The binder covered a surface of a bacterial hydrogenase iron-sulfur subunit where hydrophobic strand residues lie beside a helix, with charged side chains around the rim.

Target sequence: MTASEPQSAEITEPGHTGRQPRLVGFLCMSGAQVFNDLSHPARRRLPAHFTGIPVECLLQVHAREIFKALLYGADGILLAACASEFCRHTRAEVRQHVANLWRAMESYRIAPSRLRLEWISAREEEKFFRVLAEMQESLRRFPPLPAVKELGRNLTYCG

Starting minibinder, 89 residues: GPKSGNPLPVFIVEFIIEQLNKKGKLTESDLKENKELLAEFYERFDKGEDISDDYVKEIVKDFVDFLKKNKERLGADQLIKDFEEQFLN

Here is the predicted structure of the unmutated complex.
Amino acid sequence: MTASEPQSAEITEPGHTGRQPRLVGFLCMSGAQVFNDLSHPARRRLPAHFTGIPVECLLQVHAREIFKALLYGADGILLAACASEFCRHTRAEVRQHVANLWRAMESYRIAPSRLRLEWISAREEEKFFRVLAEMQESLRRFPPLPAVKELGRNLTYCG
Amino acid sequence: GPKSGNPLPVFIVEFIIEQLNKKGKLTESDLKENKELLAEFYERFDKGEDISDDYVKEIVKDFVDFLKKNKERLGADQLIKDFEEQFLN
Repeated sequence: MTASEPQSAEITEPGHTGRQPRLVGFLCMSGAQVFNDLSHPARRRLPAHFTGIPVECLLQVHAREIFKALLYGADGILLAACASEFCRHTRAEVRQHVANLWRAMESYRIAPSRLRLEWISAREEEKFFRVLAEMQESLRRFPPLPAVKELGRNLTYCG
Repeated sequence: GPKSGNPLPVFIVEFIIEQLNKKGKLTESDLKENKELLAEFYERFDKGEDISDDYVKEIVKDFVDFLKKNKERLGADQLIKDFEEQFLN
């Protein structure tokens, strides 16, 4: 199942500068395997500002983590869901979790399309790169997030 | 002014510390050490100071050193490899 982009209330503008979007990937099992097993030539195809984080389960990624990544300068976030039939959670459970994340983003007027859900199997290296390229293209039309300090204050409780 | 560095690797350090703590893998001493590692960053970041890539690399290097010192106890082989490949090379 391909995740669809919710309608955005965030202001977008045509045009751009030479800035490349900063991407963070939370990579569940099979997605982490694609990322970890990239050959040296394939690694050079990664976007200059992509950061991958292996996670045991995408349900461990809460709105707090999403907003902190954005606070620290991420422009887009990939949730690469496990495509293994041995995944502990159904696709419906994962999609419901992410739908709740999209709603949280909308409540702060942050475009849900900055957060992308994809199921990526361990053998789908080309899908992995295609998704990253699609995200980069989509994110070029967004200005840097305003009010990032206000967002961080609401989500960060301790030093 | 010119574009400053990228602090996202510090977010990753924070995320990993939290995940290790949730698994019960960090002692009180570990938590104190990691809090001290990040203390200056928080002060500068909260004040809006420019955070250079060199400074971010120092933080990541210090965290990787912590992981290496505790590699077997934390099962940190892959984490060390990931951090070095993504942020220190």

All structures and binding effects described here, however plausible, were computed rather than measured.

In the starting model, binder helix 1 laid Leu8, Phe11, Ile12 and Phe15 across a target patch that included Val24, Phe26, Ile53, Ala69 and Tyr72. Binder helix 2 also reached that tyrosine, while helix 4 met the target's Phe35, Arg43, Thr51 and Gly52. All substitutions were made in the binder.

## Round 1

The substitution p.Arg44Lys left predicted affinity essentially unchanged and was not kept. This helix 2 position retained its positive charge, and neither side chain engaged the target consistently.

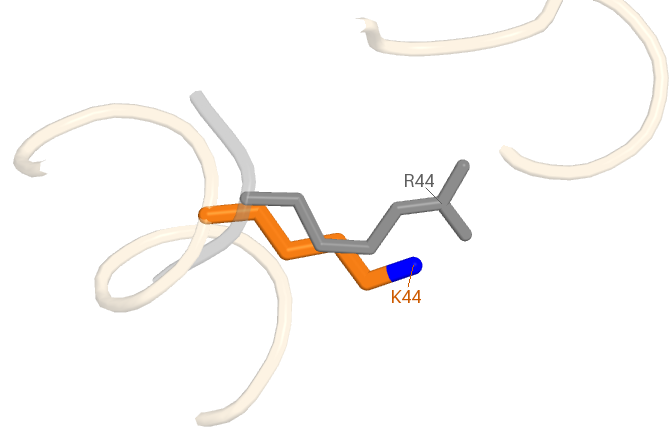
Close-up of p.Arg44Lys, with the old side chain gray and the new one orange; target residues, blue in other close-ups, are too distant to be drawn. Throughout, dashed lines are the polar contacts of just the one model drawn; the text goes by what most predictions agree on, which may be fewer bonds.

## Round 2

With p.Ile12Lys/p.Gln86Asn, predicted affinity was far lower. Binder Ile12 had rested against target Thr51 and Ile53, while binder Gln86 had met target Phe35 and hydrogen-bonded to the Gly52 backbone. The variant could not be placed reliably, so its contacts were unknown. A charge beside a hydrophobic strand, or an amide too short to reach the backbone, might have been responsible.

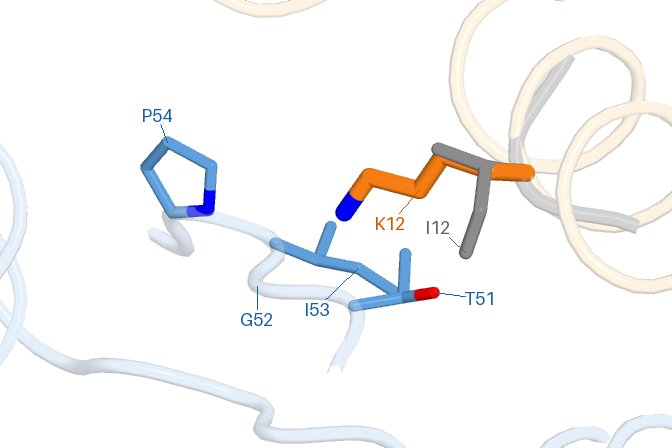
The p.Ile12Lys substitution, overlaid on the earlier pose, with target Thr51, Gly52, Ile53 and Pro54.

## Round 3

The helix 1 pair p.Val10Thr/p.Ile16Leu was predicted to impair binding. Binder Thr10 kept valine's contact with target Tyr72, but leucine at position 16 lost a marginal contact with target Ile53. Binder Glu14 also stopped lying against the tyrosine. A more polar neighbor may have disturbed packing around that ring, though the substitutions were not tested separately.

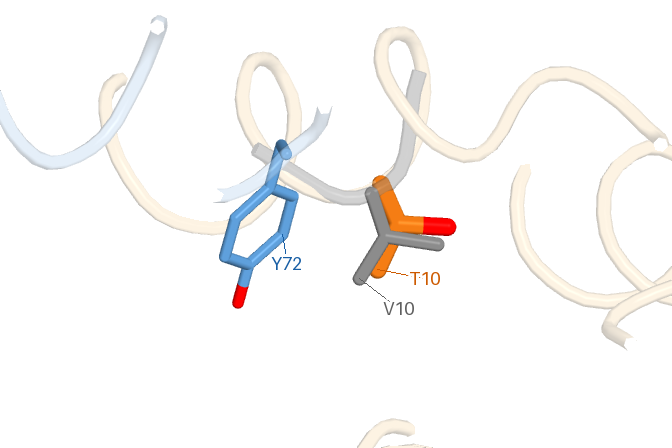
The p.Val10Thr substitution beside target Tyr72.

## Round 4

On its own, p.Asp82Asn was expected to enhance affinity, and the variant became the best design so far. Both side chains, on helix 4, only grazed target Asn36 and Pro54, while binder Leu8 lost its contact with target Arg22. A neutral amide may have been easier to accommodate at this edge than a carboxylate, but the contacts did not explain the gain.

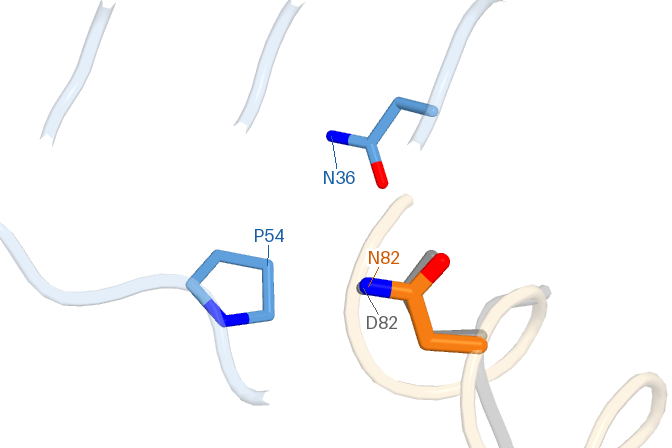
The p.Asp82Asn substitution near target Asn36 and Pro54.

## Round 5

The modelled interface deteriorated sharply with p.Phe11Leu/p.Ile12Val. Binder Phe11 had nestled among target Phe26, Glu65, Lys68, Ala69 and Tyr72, and binder Ile12 had covered target Thr51 and Ile53. No dependable placement emerged for the variant. Shrinking adjacent side chains, and losing the aromatic ring, may have left the central patch poorly filled.

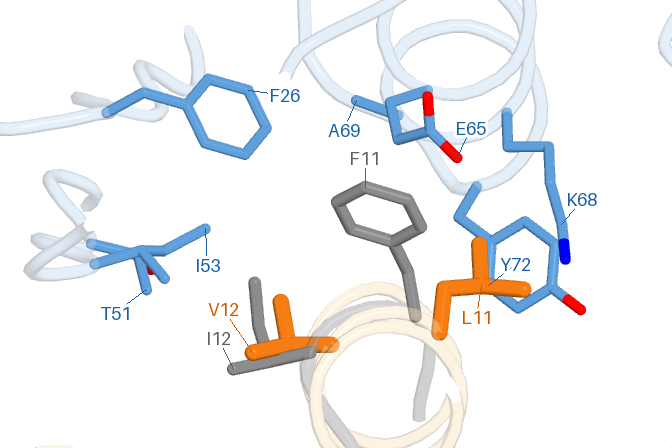
The p.Phe11Leu/p.Ile12Val pair, overlaid on the earlier pose, with target residues including Phe26, Ile53 and Tyr72.

## Round 6

The combination p.Ile12Glu/p.Asn82Ile was computed to be highly unfavorable. It put a carboxylate where binder Ile12 had met target Thr51 and Ile53, and a branched hydrocarbon in place of the helix 4 amide. The binder's placement became uncertain. As in round 2, the cost of burying a charge at position 12 was a plausible cause, but the accompanying substitution could have contributed.

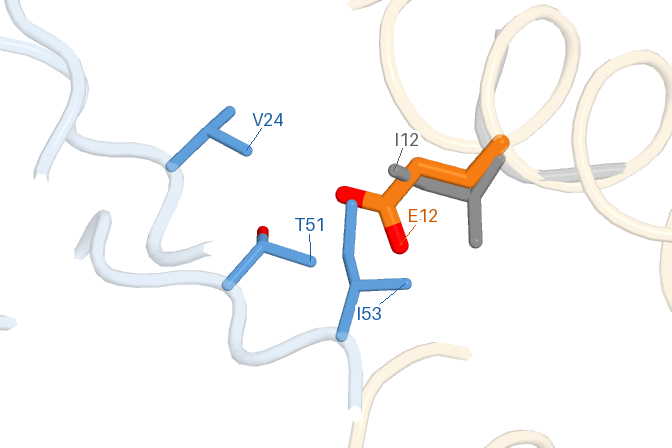
The p.Ile12Glu substitution, overlaid on the earlier pose, with target Val24, Thr51 and Ile53.

## Round 7

At the binder's N terminus, p.Gly1Ser was expected to reduce affinity greatly. Neither residue made a lasting contact with the target, yet the binder shifted position. Glycine allows backbone conformations that serine disfavors, but the contacts offered no explanation for so large an effect.

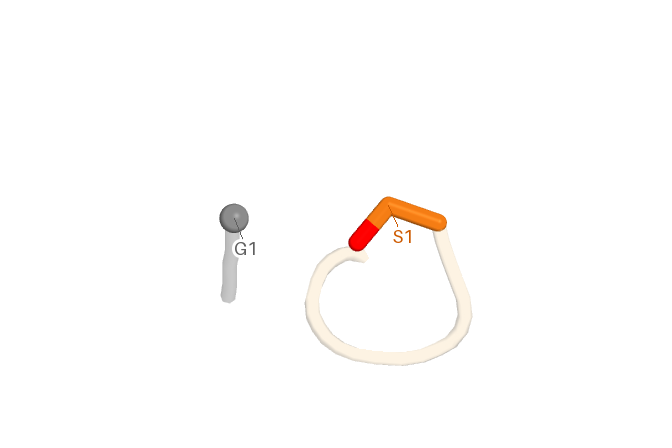
The p.Gly1Ser substitution, with the old binder overlaid on the new pose and no target residue near enough to draw.

## Round 8

Predicted affinity was higher with p.Leu37Ile/p.Tyr42His, and both helix 2 substitutions were carried forward. Position 37 had no persistent target contact before or after, and histidine at 42 skimmed target Tyr72 as tyrosine had. Elsewhere, binder Leu8 gained contacts with target Arg22 and Gly73. This suggested an indirect effect on the seating of helix 1, attributable to neither substitution alone.

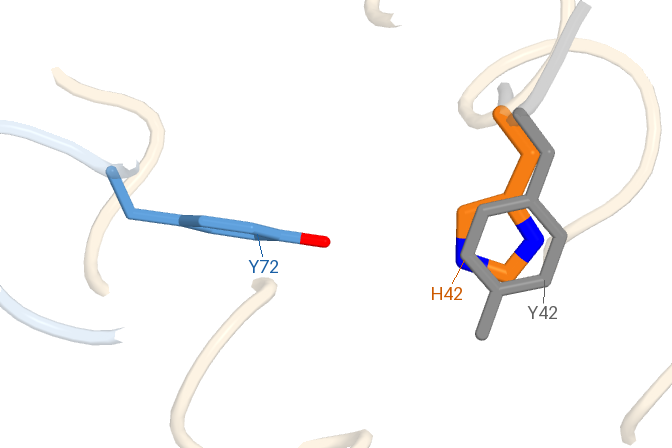
The p.Tyr42His substitution near target Tyr72.

## Round 9

The modelled interface improved with p.Lys3Glu/p.Ile12Ala, which joined the best design so far. In the binder's N-terminal loop, Glu3 brushed target Arg22, whereas lysine had found no regular partner. Binder Ala12 still touched target Ile53 but no longer Thr51, and binder Leu8 lost target Gly73. Alanine's preference for helices or a better charge match near the arginine could have helped; this round did not distinguish them.

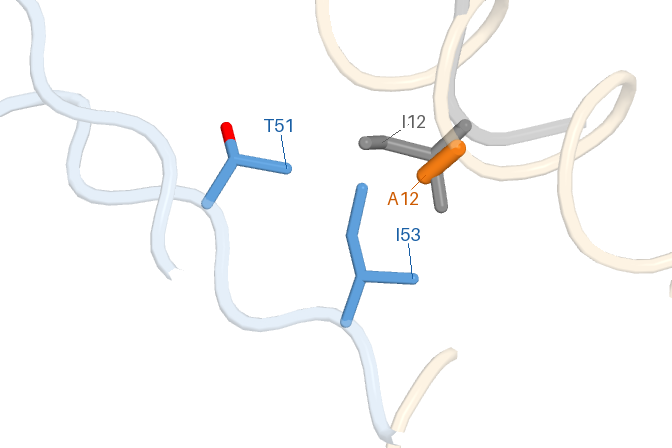
The p.Ile12Ala substitution with target Thr51 and Ile53.

## Round 10

At the start of helix 1, p.Pro7Val/p.Leu8Tyr was predicted to impair binding severely. Valine kept proline's contact with target Tyr72, and both new residues formed backbone hydrogen bonds with it. However, binder Tyr8 gave up leucine's contacts with target Val24, Ala69 and Ala74 for His49 and Thr51, and binder Gln86 lost its packing against target Gly52. Tyrosine may have been too bulky for the leucine's niche, and removing proline may have loosened the helix start.

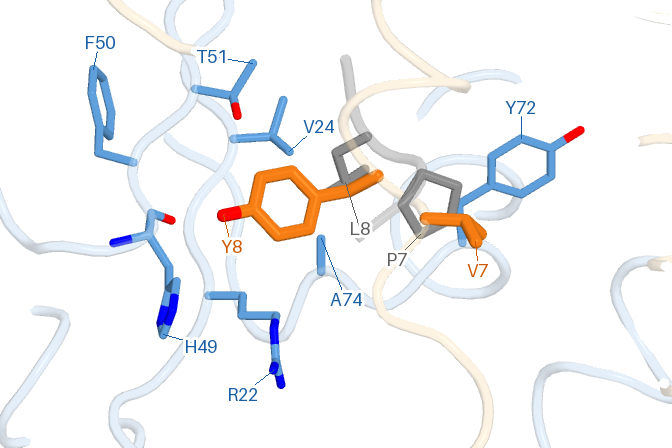
The p.Pro7Val/p.Leu8Tyr pair among target residues including Arg22, Val24, His49, Thr51 and Tyr72.

## Round 11

The pair p.Glu3Ala/p.Glu14Asp was computed to be roughly neutral and was not adopted. Binder Ala3 lost the faint contact with target Arg22. On helix 1, Asp14 preserved the salt bridge to target Lys68 and the hydrogen bond to target Tyr72, though it no longer lay against the ring. The polar interactions apparently sufficed.

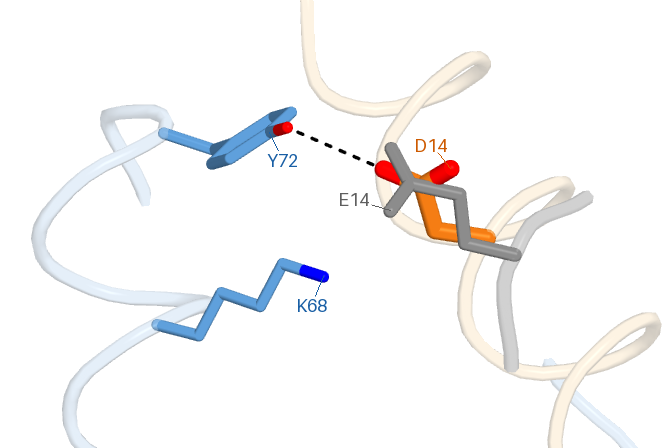
The p.Glu14Asp substitution with target Lys68 and Tyr72.

## Round 12

Restoring two starting residues through p.Glu3Lys/p.Asn82Asp made little difference to predicted affinity, so the best design so far stood. Binder Lys3 lost the light touch on target Arg22. Binder Asn82 had by now acquired a hydrogen bond to target Asn36, which aspartate traded for glancing contacts with target Phe35, Asn36, Gly52 and Pro54. This hinted that Ala12 mattered more in round 9, and that the benefit of Asn82 depended on context.

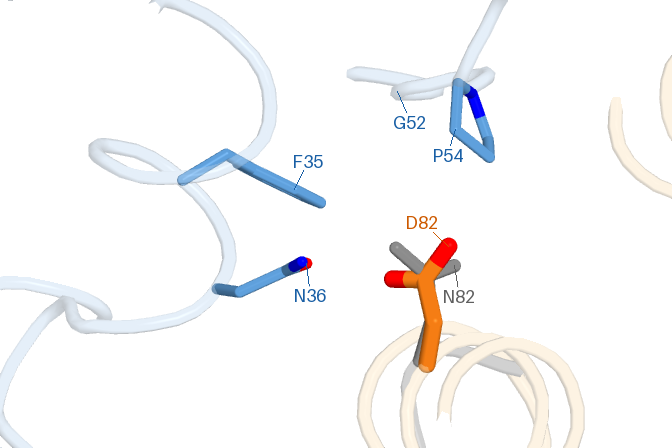
The p.Asn82Asp substitution with target Phe35, Asn36, Gly52 and Pro54.

## Round 13

Predicted binding held steady with p.Glu85Gln, which was set aside. On helix 4, the salt bridge to target Arg43 became a simple packing contact, and binder Gln78 lost touch with target Asn36. The ion pair seemed to add little, as is common when water competes for the charges.

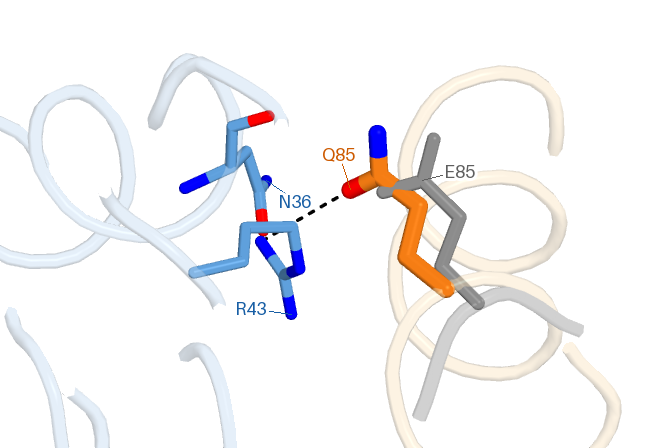
The p.Glu85Gln substitution with target Asn36 and Arg43.

## Round 14

The substitutions p.Glu3Tyr/p.Gln19Leu were expected to leave affinity about the same and were not retained. Binder Tyr3 lost glutamate's slight contact with target Arg22, while Leu19 on helix 1 settled against target Gln60, which glutamine had only skirted. These peripheral changes were either minor or offset each other.

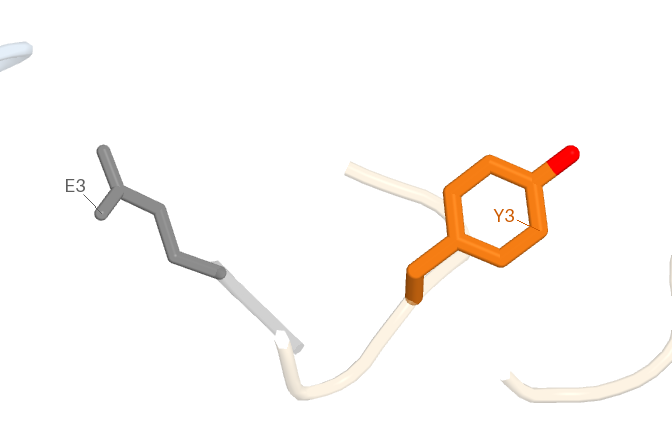
The p.Glu3Tyr substitution, with the old binder overlaid on the new pose and no target residue near enough to draw.

## Round 15

With p.Phe11Met/p.Asn82Asp, the modelled interface was about as good as before, and the best design so far stayed in place. Binder Met11 reproduced the ring's contacts with target Phe26, Ile53, Lys68, Ala69 and Tyr72. Binder Asp82 again lacked the hydrogen bond to target Asn36, and binder Leu8 exchanged target Arg22 for Thr51. Long, flexible methionine may have filled the site better than branched leucine, although round 5 involved a different partner substitution and background.

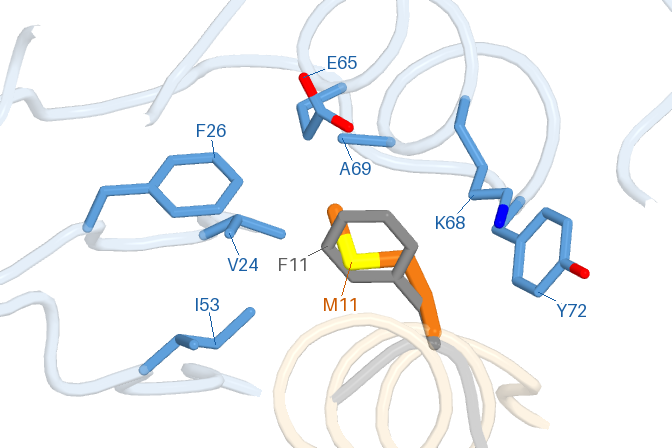
The p.Phe11Met substitution among target residues including Phe26, Ile53, Lys68, Ala69 and Tyr72.

## Round 16

Predicted affinity was lower for p.Asn6Glu/p.Phe41Glu. In the binder's loop, Glu6 lost asparagine's contact with target Arg22 despite their opposite charges. On helix 2, Glu41 replaced aromatic packing against target Tyr72 with a hydrogen bond. A new contact between binder Ile16 and target Ile53 did not compensate. Reduced nonpolar cover for the tyrosine was a reasonable explanation, but either substitution could have been costly.

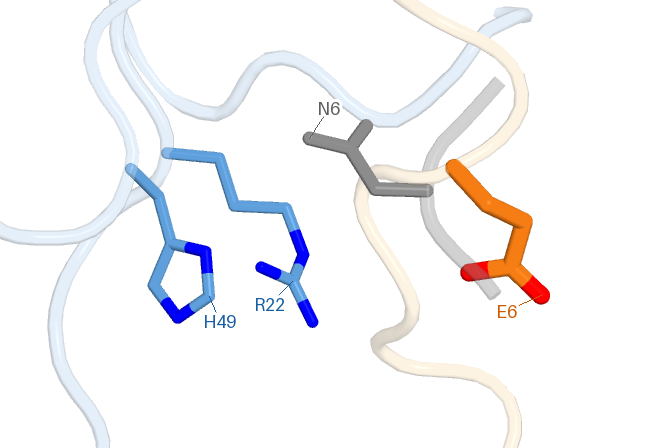
The p.Asn6Glu substitution with target Arg22 and His49.

## Round 17

The computed effect of p.Glu18Asp/p.Phe87His was negligible, and the pair was not kept. On helix 1, the shorter Asp18 lost the salt bridge to target Arg64 while staying near the like-charged target Glu65. On helix 4, His87 maintained phenylalanine's contact with target Thr51. Binder Leu8 lost target Arg22. The salt bridge appeared dispensable, and a more polar ring tolerable.

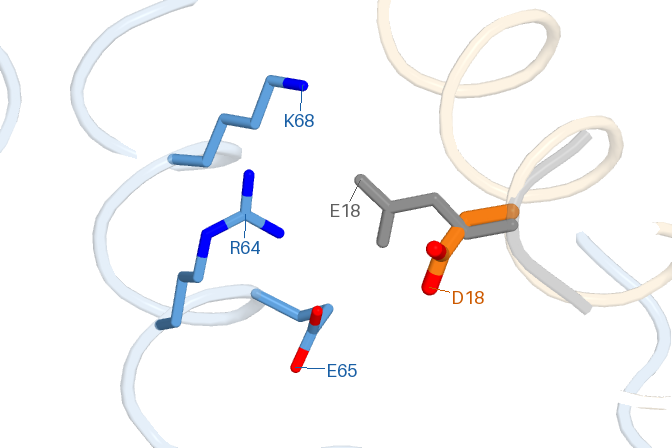
The p.Glu18Asp substitution with target Arg64, Glu65 and Lys68.

## Final design

The overall best design came from round 9 and carried p.Lys3Glu/p.Ile12Ala/p.Leu37Ile/p.Tyr42His/p.Asp82Asn. Its predicted affinity was far higher than that of the starting design, and its interface was modelled with confidence.

Final sequence: GPESGNPLPVFAVEFIIEQLNKKGKLTESDLKENKEILAEFHERFDKGEDISDDYVKEIVKDFVDFLKKNKERLGADQLIKNFEEQFLN

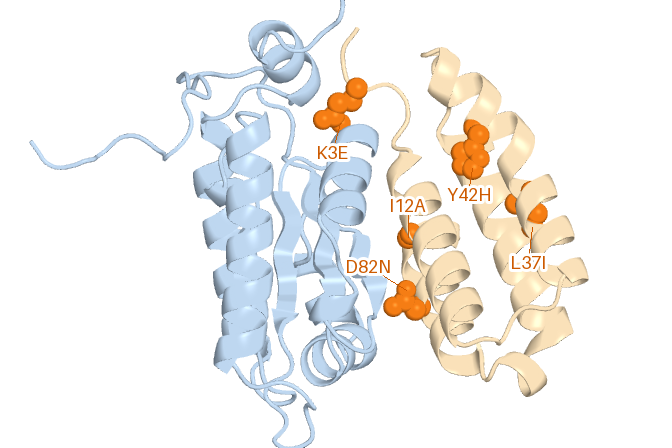
The whole final complex, with the target pale blue, the binder pale orange and side chains that differ from the start as orange spheres.

## What the predictions favored

The predictions favored a hydrophobic face on binder helix 1, spanning target Val24, Phe26, Ile53 and Ala69. This comprised leucine at 8, phenylalanine or methionine at 11, a nonpolar residue at 12, where alanine sufficed, and Phe15, which was never varied. Binder Pro7, Val10, Phe41 and Phe45 surrounded target Tyr72, while either acidic residue at binder position 14 linked that tyrosine and target Lys68.

On helix 4, the preferred design kept Gln86 against the target's Gly52 backbone and placed Asn82 by target Asn36, though aspartate was later tolerated at 82. Salt bridges from binder positions 18 and 85 appeared optional, and position 3 accepted varied side chains.

The changes to avoid, all inferred from paired substitutions, were a charge at 12, bulk at 8 with loss of Pro7, leucine at 11 with valine at 12, and polar replacements at 10 or 41 beside target Tyr72. Positions with little or no contact still deserved care: the predictions favored Ile37 with His42, and glycine over serine at the binder's N terminus.